# A nanobody against a Malassezia protein, edit by edit

Our target is a ribosomal protein/NADH dehydrogenase domain-containing protein from the yeast Malassezia.

Here is its sequence: MSSVLSKAFPAVVKEIRLHLSPTGTGSAGARKFLETNYKTIKQNNPNLPFLVREAEKTPARLIMRMERGAERDVDINALEPRAIEKKIAELLK

The site has two parts. The target's strands present Arg17, His19 and the stretch from Phe50 to Glu54. Beside them, a helical face presents Leu34, Glu35, Tyr38, Lys39 and Lys42.

We start from this nanobody: QVQLQESGGGLVQAGGSLRLSCAASGSISRIFAMGWYRQAPGKQREFVAISALGFGDHAGSVKGRFTISRDNAKNTVYLQMNSLEPEDTAVYYCNVQVLDKEYWGQGTQVTVSA

Here is the predicted structure of the unmutated complex.
């Protein structure tokens, strides 16, 4: 199966932000997702801001800013890495 | 605000080595990621390496020749560049991420001659 992460995100995506907790169990999947995919995302999208905000007790959330300032976001708290990838693919549709 | 000071660039012959440094200062709480990008004339900016707190070090296409390291007490990131080739010639930019913001250095020129 090809991964949504294996190529650059569509040009309409202007920024991705990921909020999570450095220690909370609800962010364990998001932390693993980053560990596994951060290099690939940075390599395939060198001009796209991919910003990670860590704060204690922060629920895991992914925010995608699109053209003209529109934002899409999804709760990824307690999701495993594969489910997070699926959510990203759904936001891109 | 965050200020970045890059150093260590210059002219080197192929096969040589350089070490880049980038020190972050100012009102800094916790730096999530520090890293390096480069841009050669006529090319798009390219990811080189990044060190993300809690998530390890990641190197791009230069893996094996370049090593990133980070001194969290000094808020400084280093790029050790070995076995340099003429195609490594570029302006190297420090990139630092604090919370939801990223900061860019002014760039340091690395020139590798044949």
């Amino acid at each position: 199966m090809s991964s949504v992460l294996s190529k650059a995100f569509p040009a309409v995506v202007k920024e991705i932000r990921l909020h999570l907790s450095p220690t909370g169990t609800g962010s364990a999947g998001a932390r693993k997702f980053l560990e596994t995919n951060y290099k690939t995302i940075k390599q395939n999208n060198p001009n796209l801001p991919f910003l990670v905000r860590e704060a204690e007790k922060t629920p895991a959330r992914l925010i995608m800013r699109m053209e003209r300032g529109a934002e899409r976001d999804v709760d990824i708290n307690a999701l495993e890495p594969r489910a997070i990838e699926k959510k990203i693919a759904e936001l891109l549709k | 605000q965050v200020q970045l000071q890059e150093s260590g660039g210059g002219l080197v012959q192929a096969g040589g080595s350089l070490r880049l440094s980038c020190a972050a200062s100012g009102s800094i709480s916790r730096i999530f990621a520090m890293g390096w990008y480069r841009q050669a004339p006529g090319k798009q900016r390219e990811f080189v390496a990044i060190s993300a707190l809690g998530f390890g070090d990641h190197a791009g296409s230069v893996k094996g020749r370049f090593t990133i390291s980070r001194d969290n007490a000094k808020n400084t990131v280093y790029l050790q560049m070995n076995s340099l080739e003429p195609e490594d010639t570029a302006v190297y930019y420090c990139n630092v991420q604090v919370l939801d913001k990223e900061y860019w250095g002014q760039g340091t020129q690395v020139t590798v001659s044949a």

We number residues sequentially along each chain, without an antibody numbering scheme. Every structure and outcome here is a computational prediction, and none comes from an assay. Each candidate makes one edit to the best design so far and is compared with that design.

## CDR3 and CDR1 on the strands

We begin in CDR3 with Gln97His, which is predicted to be deleterious. The glutamine rests against target Leu51 and hydrogen-bonds to the backbone of target Val52. With histidine there is no reliable model of the complex, so we can only infer that a rigid ring reproduces that bond poorly.

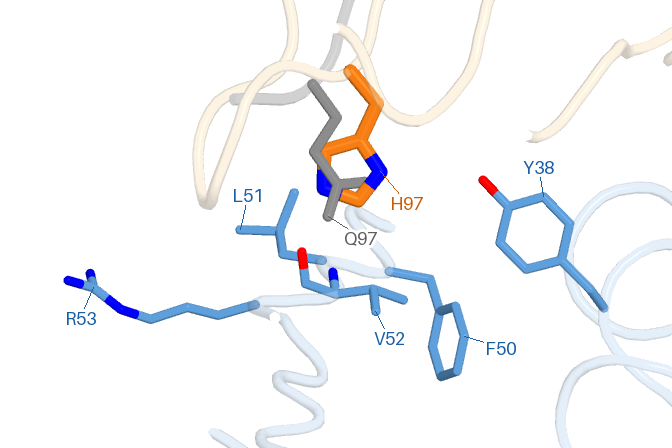
Gln97His beside target Leu51 and Val52, with the old side chain in gray, the new one in orange and target residues in blue. Throughout, dashed lines are the polar contacts of just the one model drawn; the text counts only contacts that most of the models share.

Further along the loop, Leu99Ile ranks worse. Leucine only grazes target Val52 and Arg53, and the isoleucine candidate cannot be placed with confidence. Such light contacts don't explain the loss.

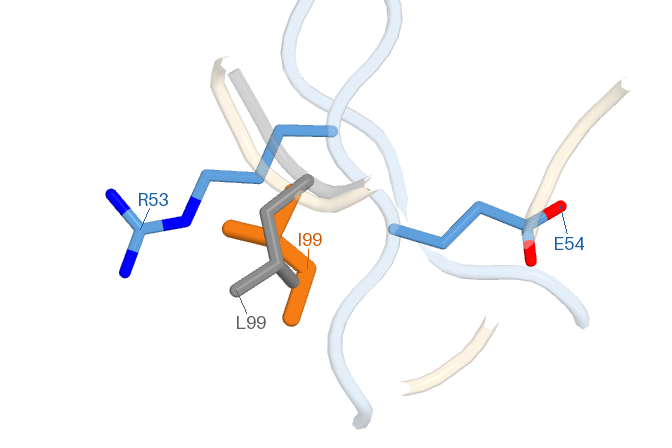
Leu99Ile near target Arg53 and Glu54.

With Gln97Tyr, computed binding goes down, and the pose is uncertain. Tyrosine is much larger than glutamine and, like histidine, lacks its flexible amide, which may be what suits the backbone of target Val52.

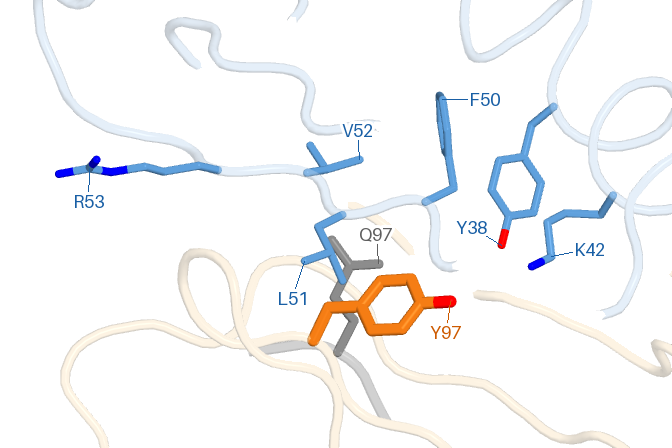
Gln97Tyr with target Tyr38, Leu51 and Val52.

Still in CDR3, Asp100Glu is predicted to be neutral. Aspartate lies against target Arg17 and Arg53 and hydrogen-bonds to target His19. The longer glutamate keeps that bond, forms salt bridges with both arginines and reaches target Leu51. The cost of ordering a more flexible side chain may offset those gains.

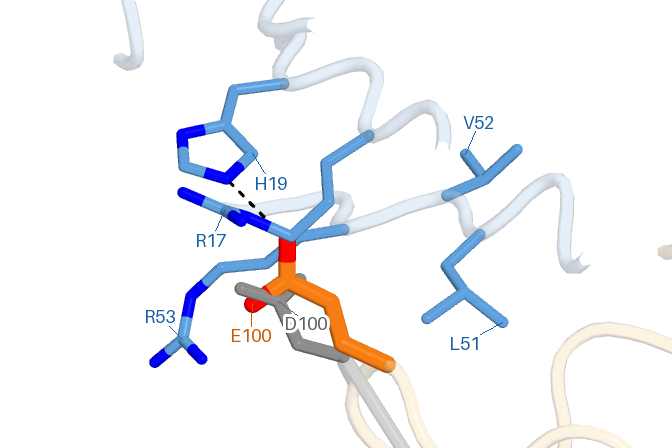
Asp100Glu among target Arg17, His19 and Arg53.

Asp100Trp also ranks about the same. The indole loses the hydrogen bond but spreads over both target strands, from Arg17 to His19 and from Leu51 to Arg53. Broad packing seems to compensate for the polar contact, and we stay with the starting design.

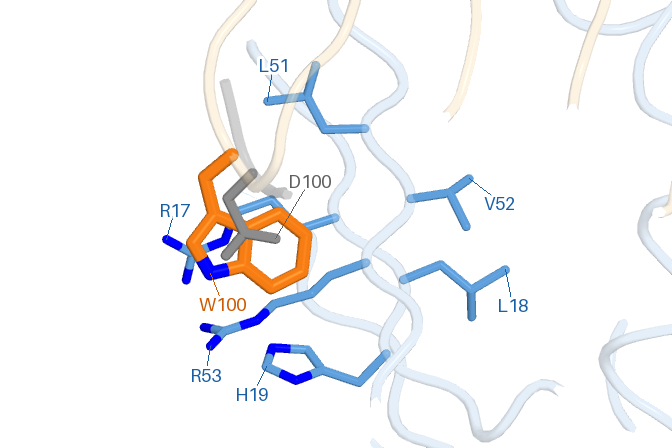
Asp100Trp with target Arg17, His19, Leu51 and Arg53.

Now we move to CDR1, where Phe32Leu is predicted to bind worse. The phenyl ring lies on target Val52 and Glu54. Leucine gives no dependable pose, but it plausibly offers less surface with no new interaction in exchange.

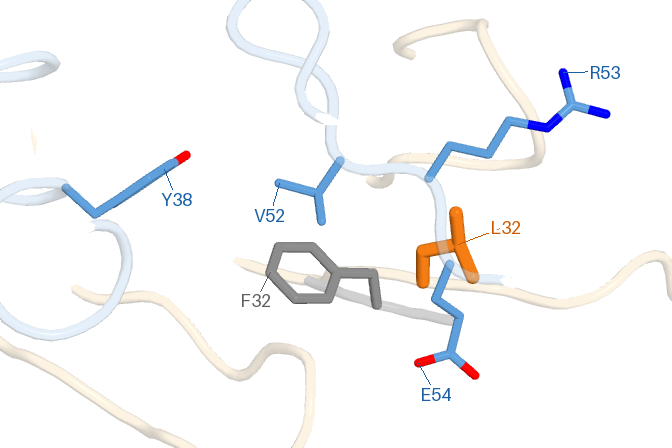
Phe32Leu near target Val52 and Glu54.

At the same position, Phe32Asp ranks far better and becomes the best design so far. Aspartate sits against target Val52 and Arg53 and hydrogen-bonds to the backbone of target Glu54. That bond may fix the loop to the strand well enough to outweigh having two negative side chains close together.

Other contacts shift too. In the binder's framework, Tyr37 now presses on target Lys42, and Phe47 trades target Gln43 for Tyr38. In CDR2, Asp57 replaces His58 against target Lys39, and Phe55 leaves target Arg31. Some of the gain may come from this resettling.

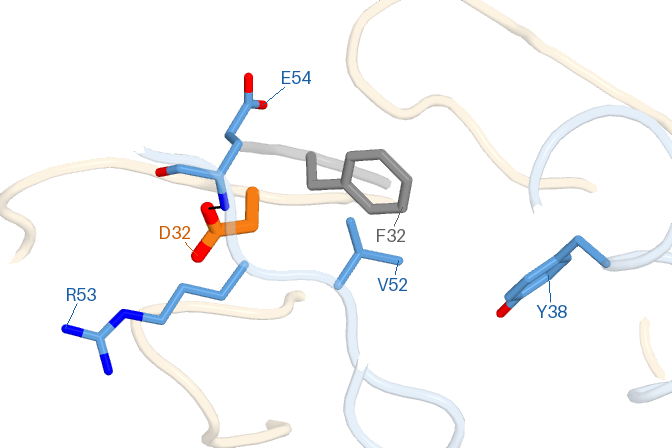
Phe32Asp with target Val52, Arg53 and Glu54.

## Around the helical face and target Glu54

With Asp32 carried forward, the CDR2 edit Phe55Leu leaves computed binding about level. Phenylalanine touches target Leu34, Glu35 and Tyr38, while leucine keeps only Leu34 and Glu35. The binder's backbone at Leu53 and Gly54 gains hydrogen bonds to target Glu54, but contacts with target Lys39 and Pro49 disappear. These changes may cancel, and we keep phenylalanine.

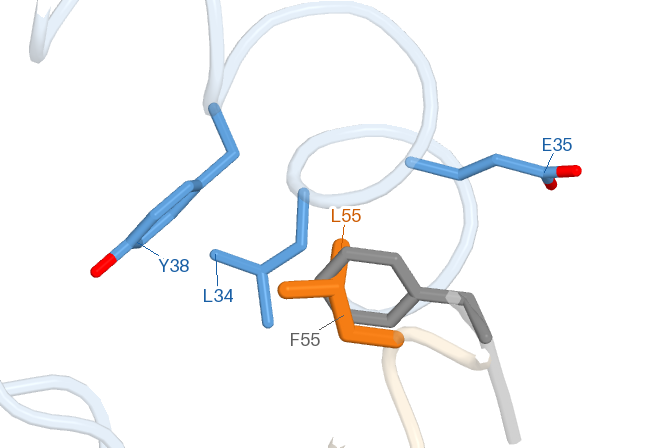
Phe55Leu beside target Leu34, Glu35 and Tyr38, with the old binder laid onto the new pose.

Arg30Gly, in CDR1, is predicted to be neutral. The arginine formed a salt bridge with target Glu54 at the start, but now only brushes it. Glycine makes no lasting contact, although the CDR2 backbone gains hydrogen bonds to that glutamate and binder Asp57 pairs with target Lys39. Arginine stays, but it appears to contribute little.

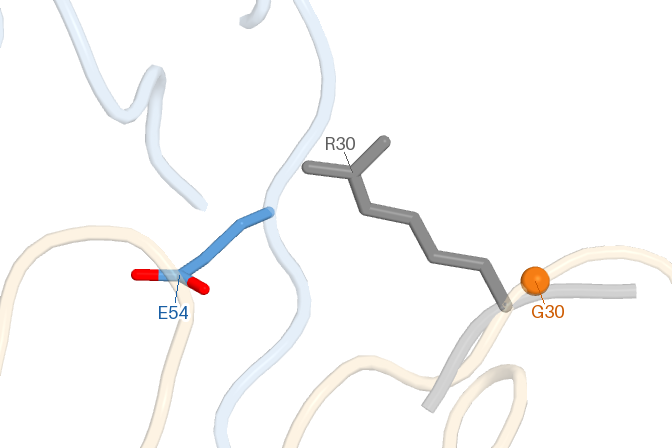
Arg30Gly near target Glu54.

Back in CDR2, Ile50Gln sends computed binding sharply down. Isoleucine lies against the ring of target Tyr38, and the glutamine candidate has no trustworthy pose. A polar amide is probably a poor substitute at a hydrophobic contact.

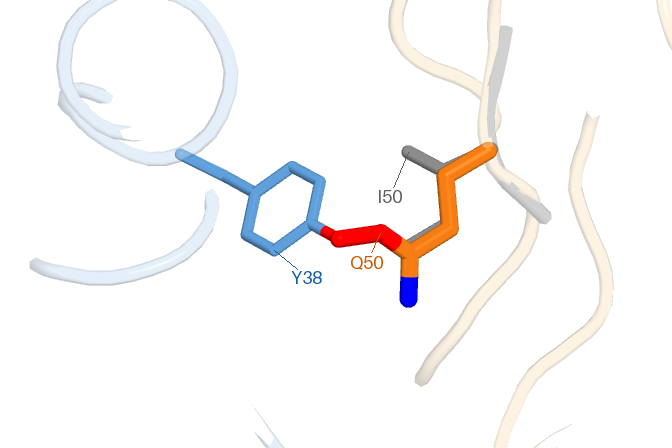
Ile50Gln beside target Tyr38.

In the same loop, Gly54Gln ranks worse. Glycine scarcely meets target Glu35, and glutamine finds no steady partner. Framework Arg45 gains a hydrogen bond to target Asn47, while binder Asp57 loses target Lys39. The contacts give no clear cause, though the loop may need glycine's backbone freedom.

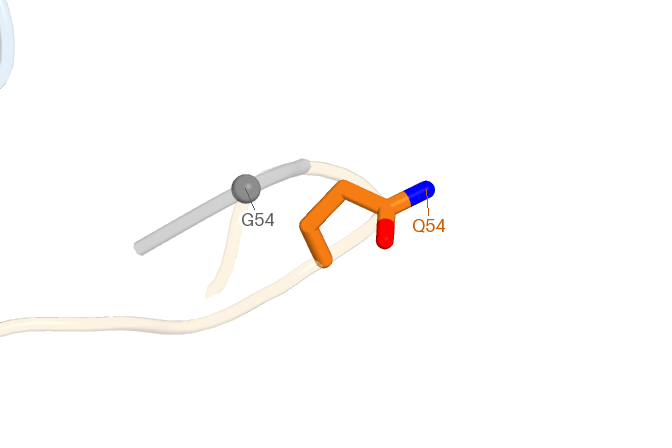
Gly54Gln, with no target residue close enough to be drawn.

## Along the strand from target Phe50 to Glu54

Asp32Lys, in CDR1, is predicted to be strongly deleterious. We have no reliable structure for it, but lysine cannot accept a hydrogen bond from the backbone of target Glu54 as aspartate can. Its positive charge might also be unwelcome beside target Arg53.

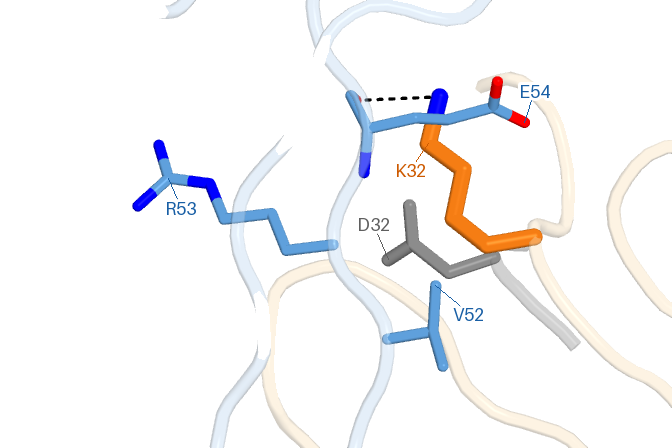
Asp32Lys with target Val52, Arg53 and Glu54.

Gln97Tyr comes up again, now alongside Asp32, and ranks far worse. Here the glutamine hydrogen-bonds to the target backbone at both Phe50 and Val52, while touching Leu51. Tyrosine again leaves the pose unresolved, which supports the idea that this strand edge favors an amide.

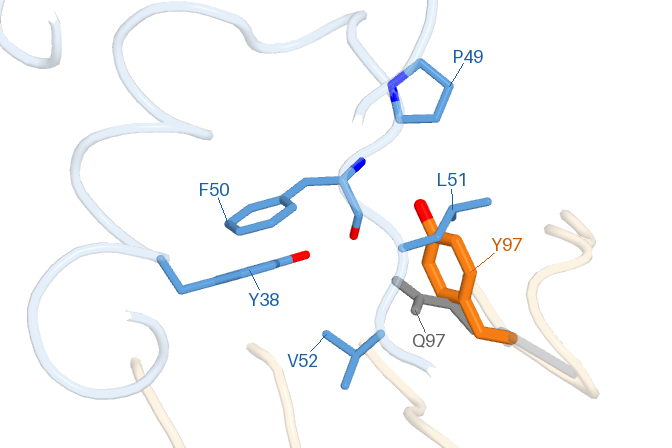
Gln97Tyr near target Phe50, Leu51 and Val52, with the variant laid onto the earlier design's pose.

Returning to CDR1, Arg30His is predicted to be beneficial, and we carry it forward. Where arginine only skimmed target Glu54, histidine rests against it and forms a hydrogen bond. A steadier contact is the likely gain, and that would also explain why removing the arginine made so little difference.

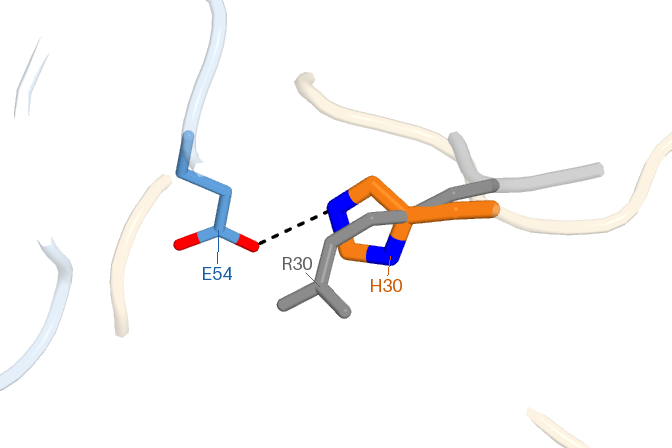
Arg30His beside target Glu54.

Asp32Tyr is predicted to bind far worse. Tyrosine lies on target Val52 and Glu54, as the original phenylalanine did, and the backbone hydrogen bond is gone. Binder His30 also loses its packing on target Glu54, and binder Leu53 leaves target Leu20 and Pro22. New contacts from CDR2 to target Tyr38 and Lys39 don't make up for this. Position 32 seems to need a small hydrogen-bond acceptor.

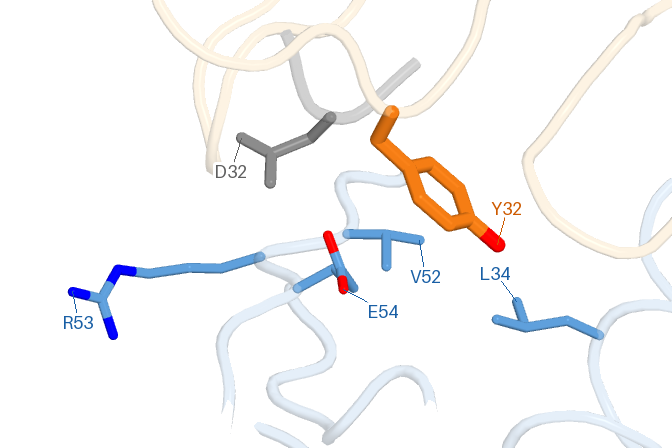
Asp32Tyr with target Val52, Arg53 and Glu54.

In CDR3, Glu102Arg takes computed binding down steeply. Glutamate leans on target Leu51, and the arginine candidate cannot be positioned reliably. That contact alone doesn't explain so large a drop, though a charge reversal may be costly in a loop that faces target Arg17 and Arg53.

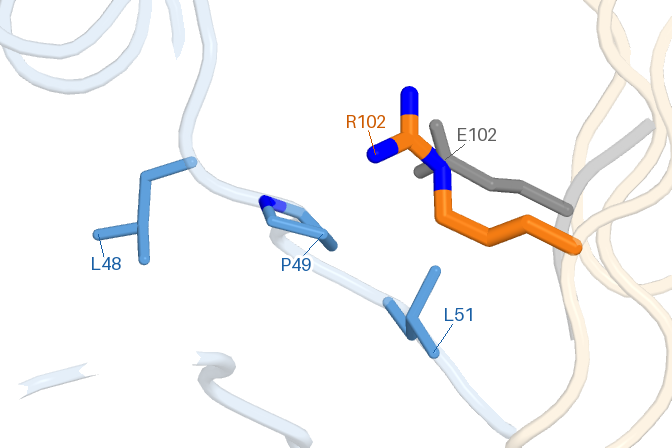
Glu102Arg near target Leu48, Pro49 and Leu51.

Nearby, Asp100Gln ranks worse. In the best design so far, aspartate forms salt bridges with target Arg17 and Arg53, besides its hydrogen bond to target His19. Glutamine hydrogen-bonds to Arg17 and His19 but has no charge to pair with the arginines. Uncharged tryptophan was tolerated earlier, perhaps because it packed more broadly and the starting design had no such salt bridges to lose.

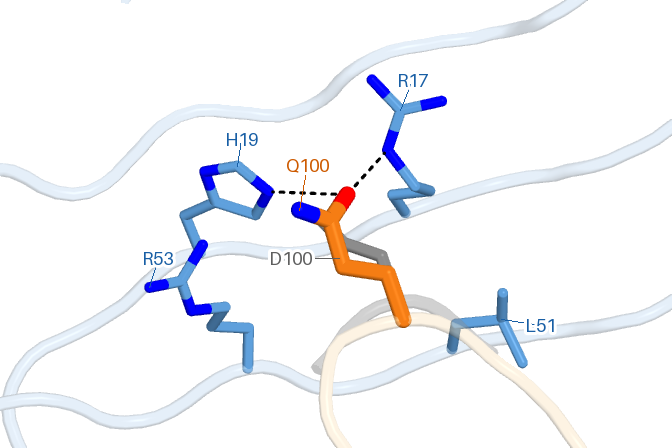
Asp100Gln among target Arg17, His19 and Arg53.

## CDR2 on the helix, CDR1 on the strand

With Asp57Ile, in CDR2, computed binding goes up, and the edit is kept. Aspartate touched target Lys39, whereas isoleucine settles against target Leu34, Glu35 and Tyr38. It probably extends the hydrophobic patch formed by binder Ile50 and Phe55, and removing a negative charge near target Glu35 may help as well.

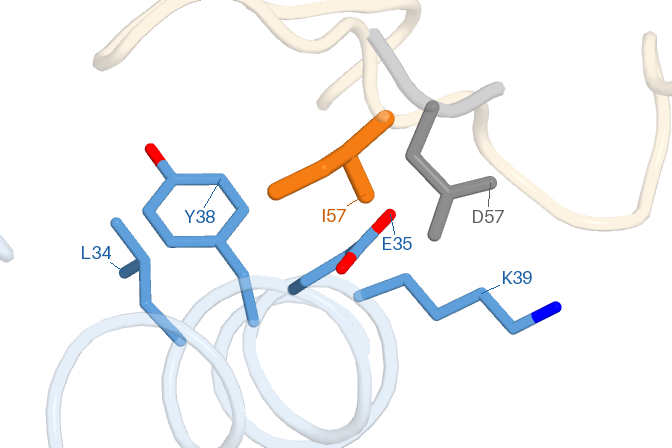
Asp57Ile with target Leu34, Glu35, Tyr38 and Lys39.

His30Lys, in CDR1, is predicted to be neutral. Lysine still lies against target Glu54 and replaces histidine's hydrogen bond with a salt bridge. Either way of holding the glutamate seems to serve, and histidine stays.

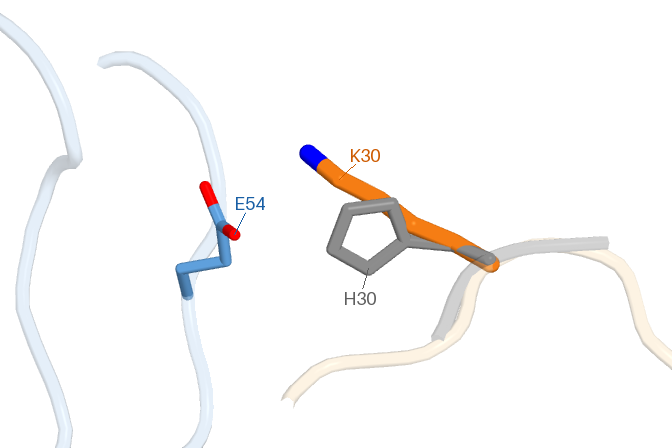
His30Lys beside target Glu54.

## The whole interface

The best design overall carries Arg30His/Phe32Asp/Asp57Ile. It is predicted to bind far better than the starting nanobody, and its interface is modelled with confidence.

Here is its sequence: QVQLQESGGGLVQAGGSLRLSCAASGSISHIDAMGWYRQAPGKQREFVAISALGFGIHAGSVKGRFTISRDNAKNTVYLQMNSLEPEDTAVYYCNVQVLDKEYWGQGTQVTVSA

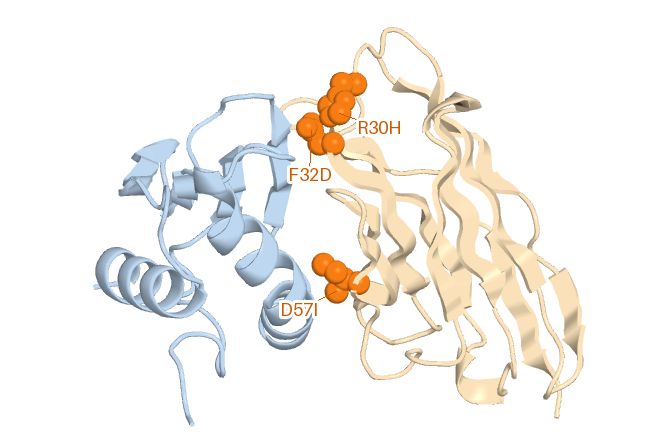
The whole complex, with the target in pale blue, the binder in pale orange and the side chains of Arg30His/Phe32Asp/Asp57Ile as orange spheres.

So what does this target want? Along its strand, the predictions favor polar side chains that bond to the backbone: binder Gln97 at target Phe50 and Val52, and binder Asp32 at target Glu54. Histidine or lysine at binder position 30 engages the side chain of that glutamate. An acid at binder position 100 suits target Arg17, His19 and Arg53, although tryptophan does about as well in the starting design.

On the helical face, the predictions favor hydrophobic cover over target Leu34 and Tyr38. The binder supplies it with Ile50, Ile57 and either phenylalanine or leucine at position 55, while framework Tyr37 and Phe47 meet target Tyr38 and Lys42.

The predictions also favor leaving binder Gly54 and Leu99 alone, though neither makes much contact. They weigh against rings at position 97, leucine or aromatics at 32, glutamine at 50 or 100, and a positive charge in place of Asp32 or Glu102.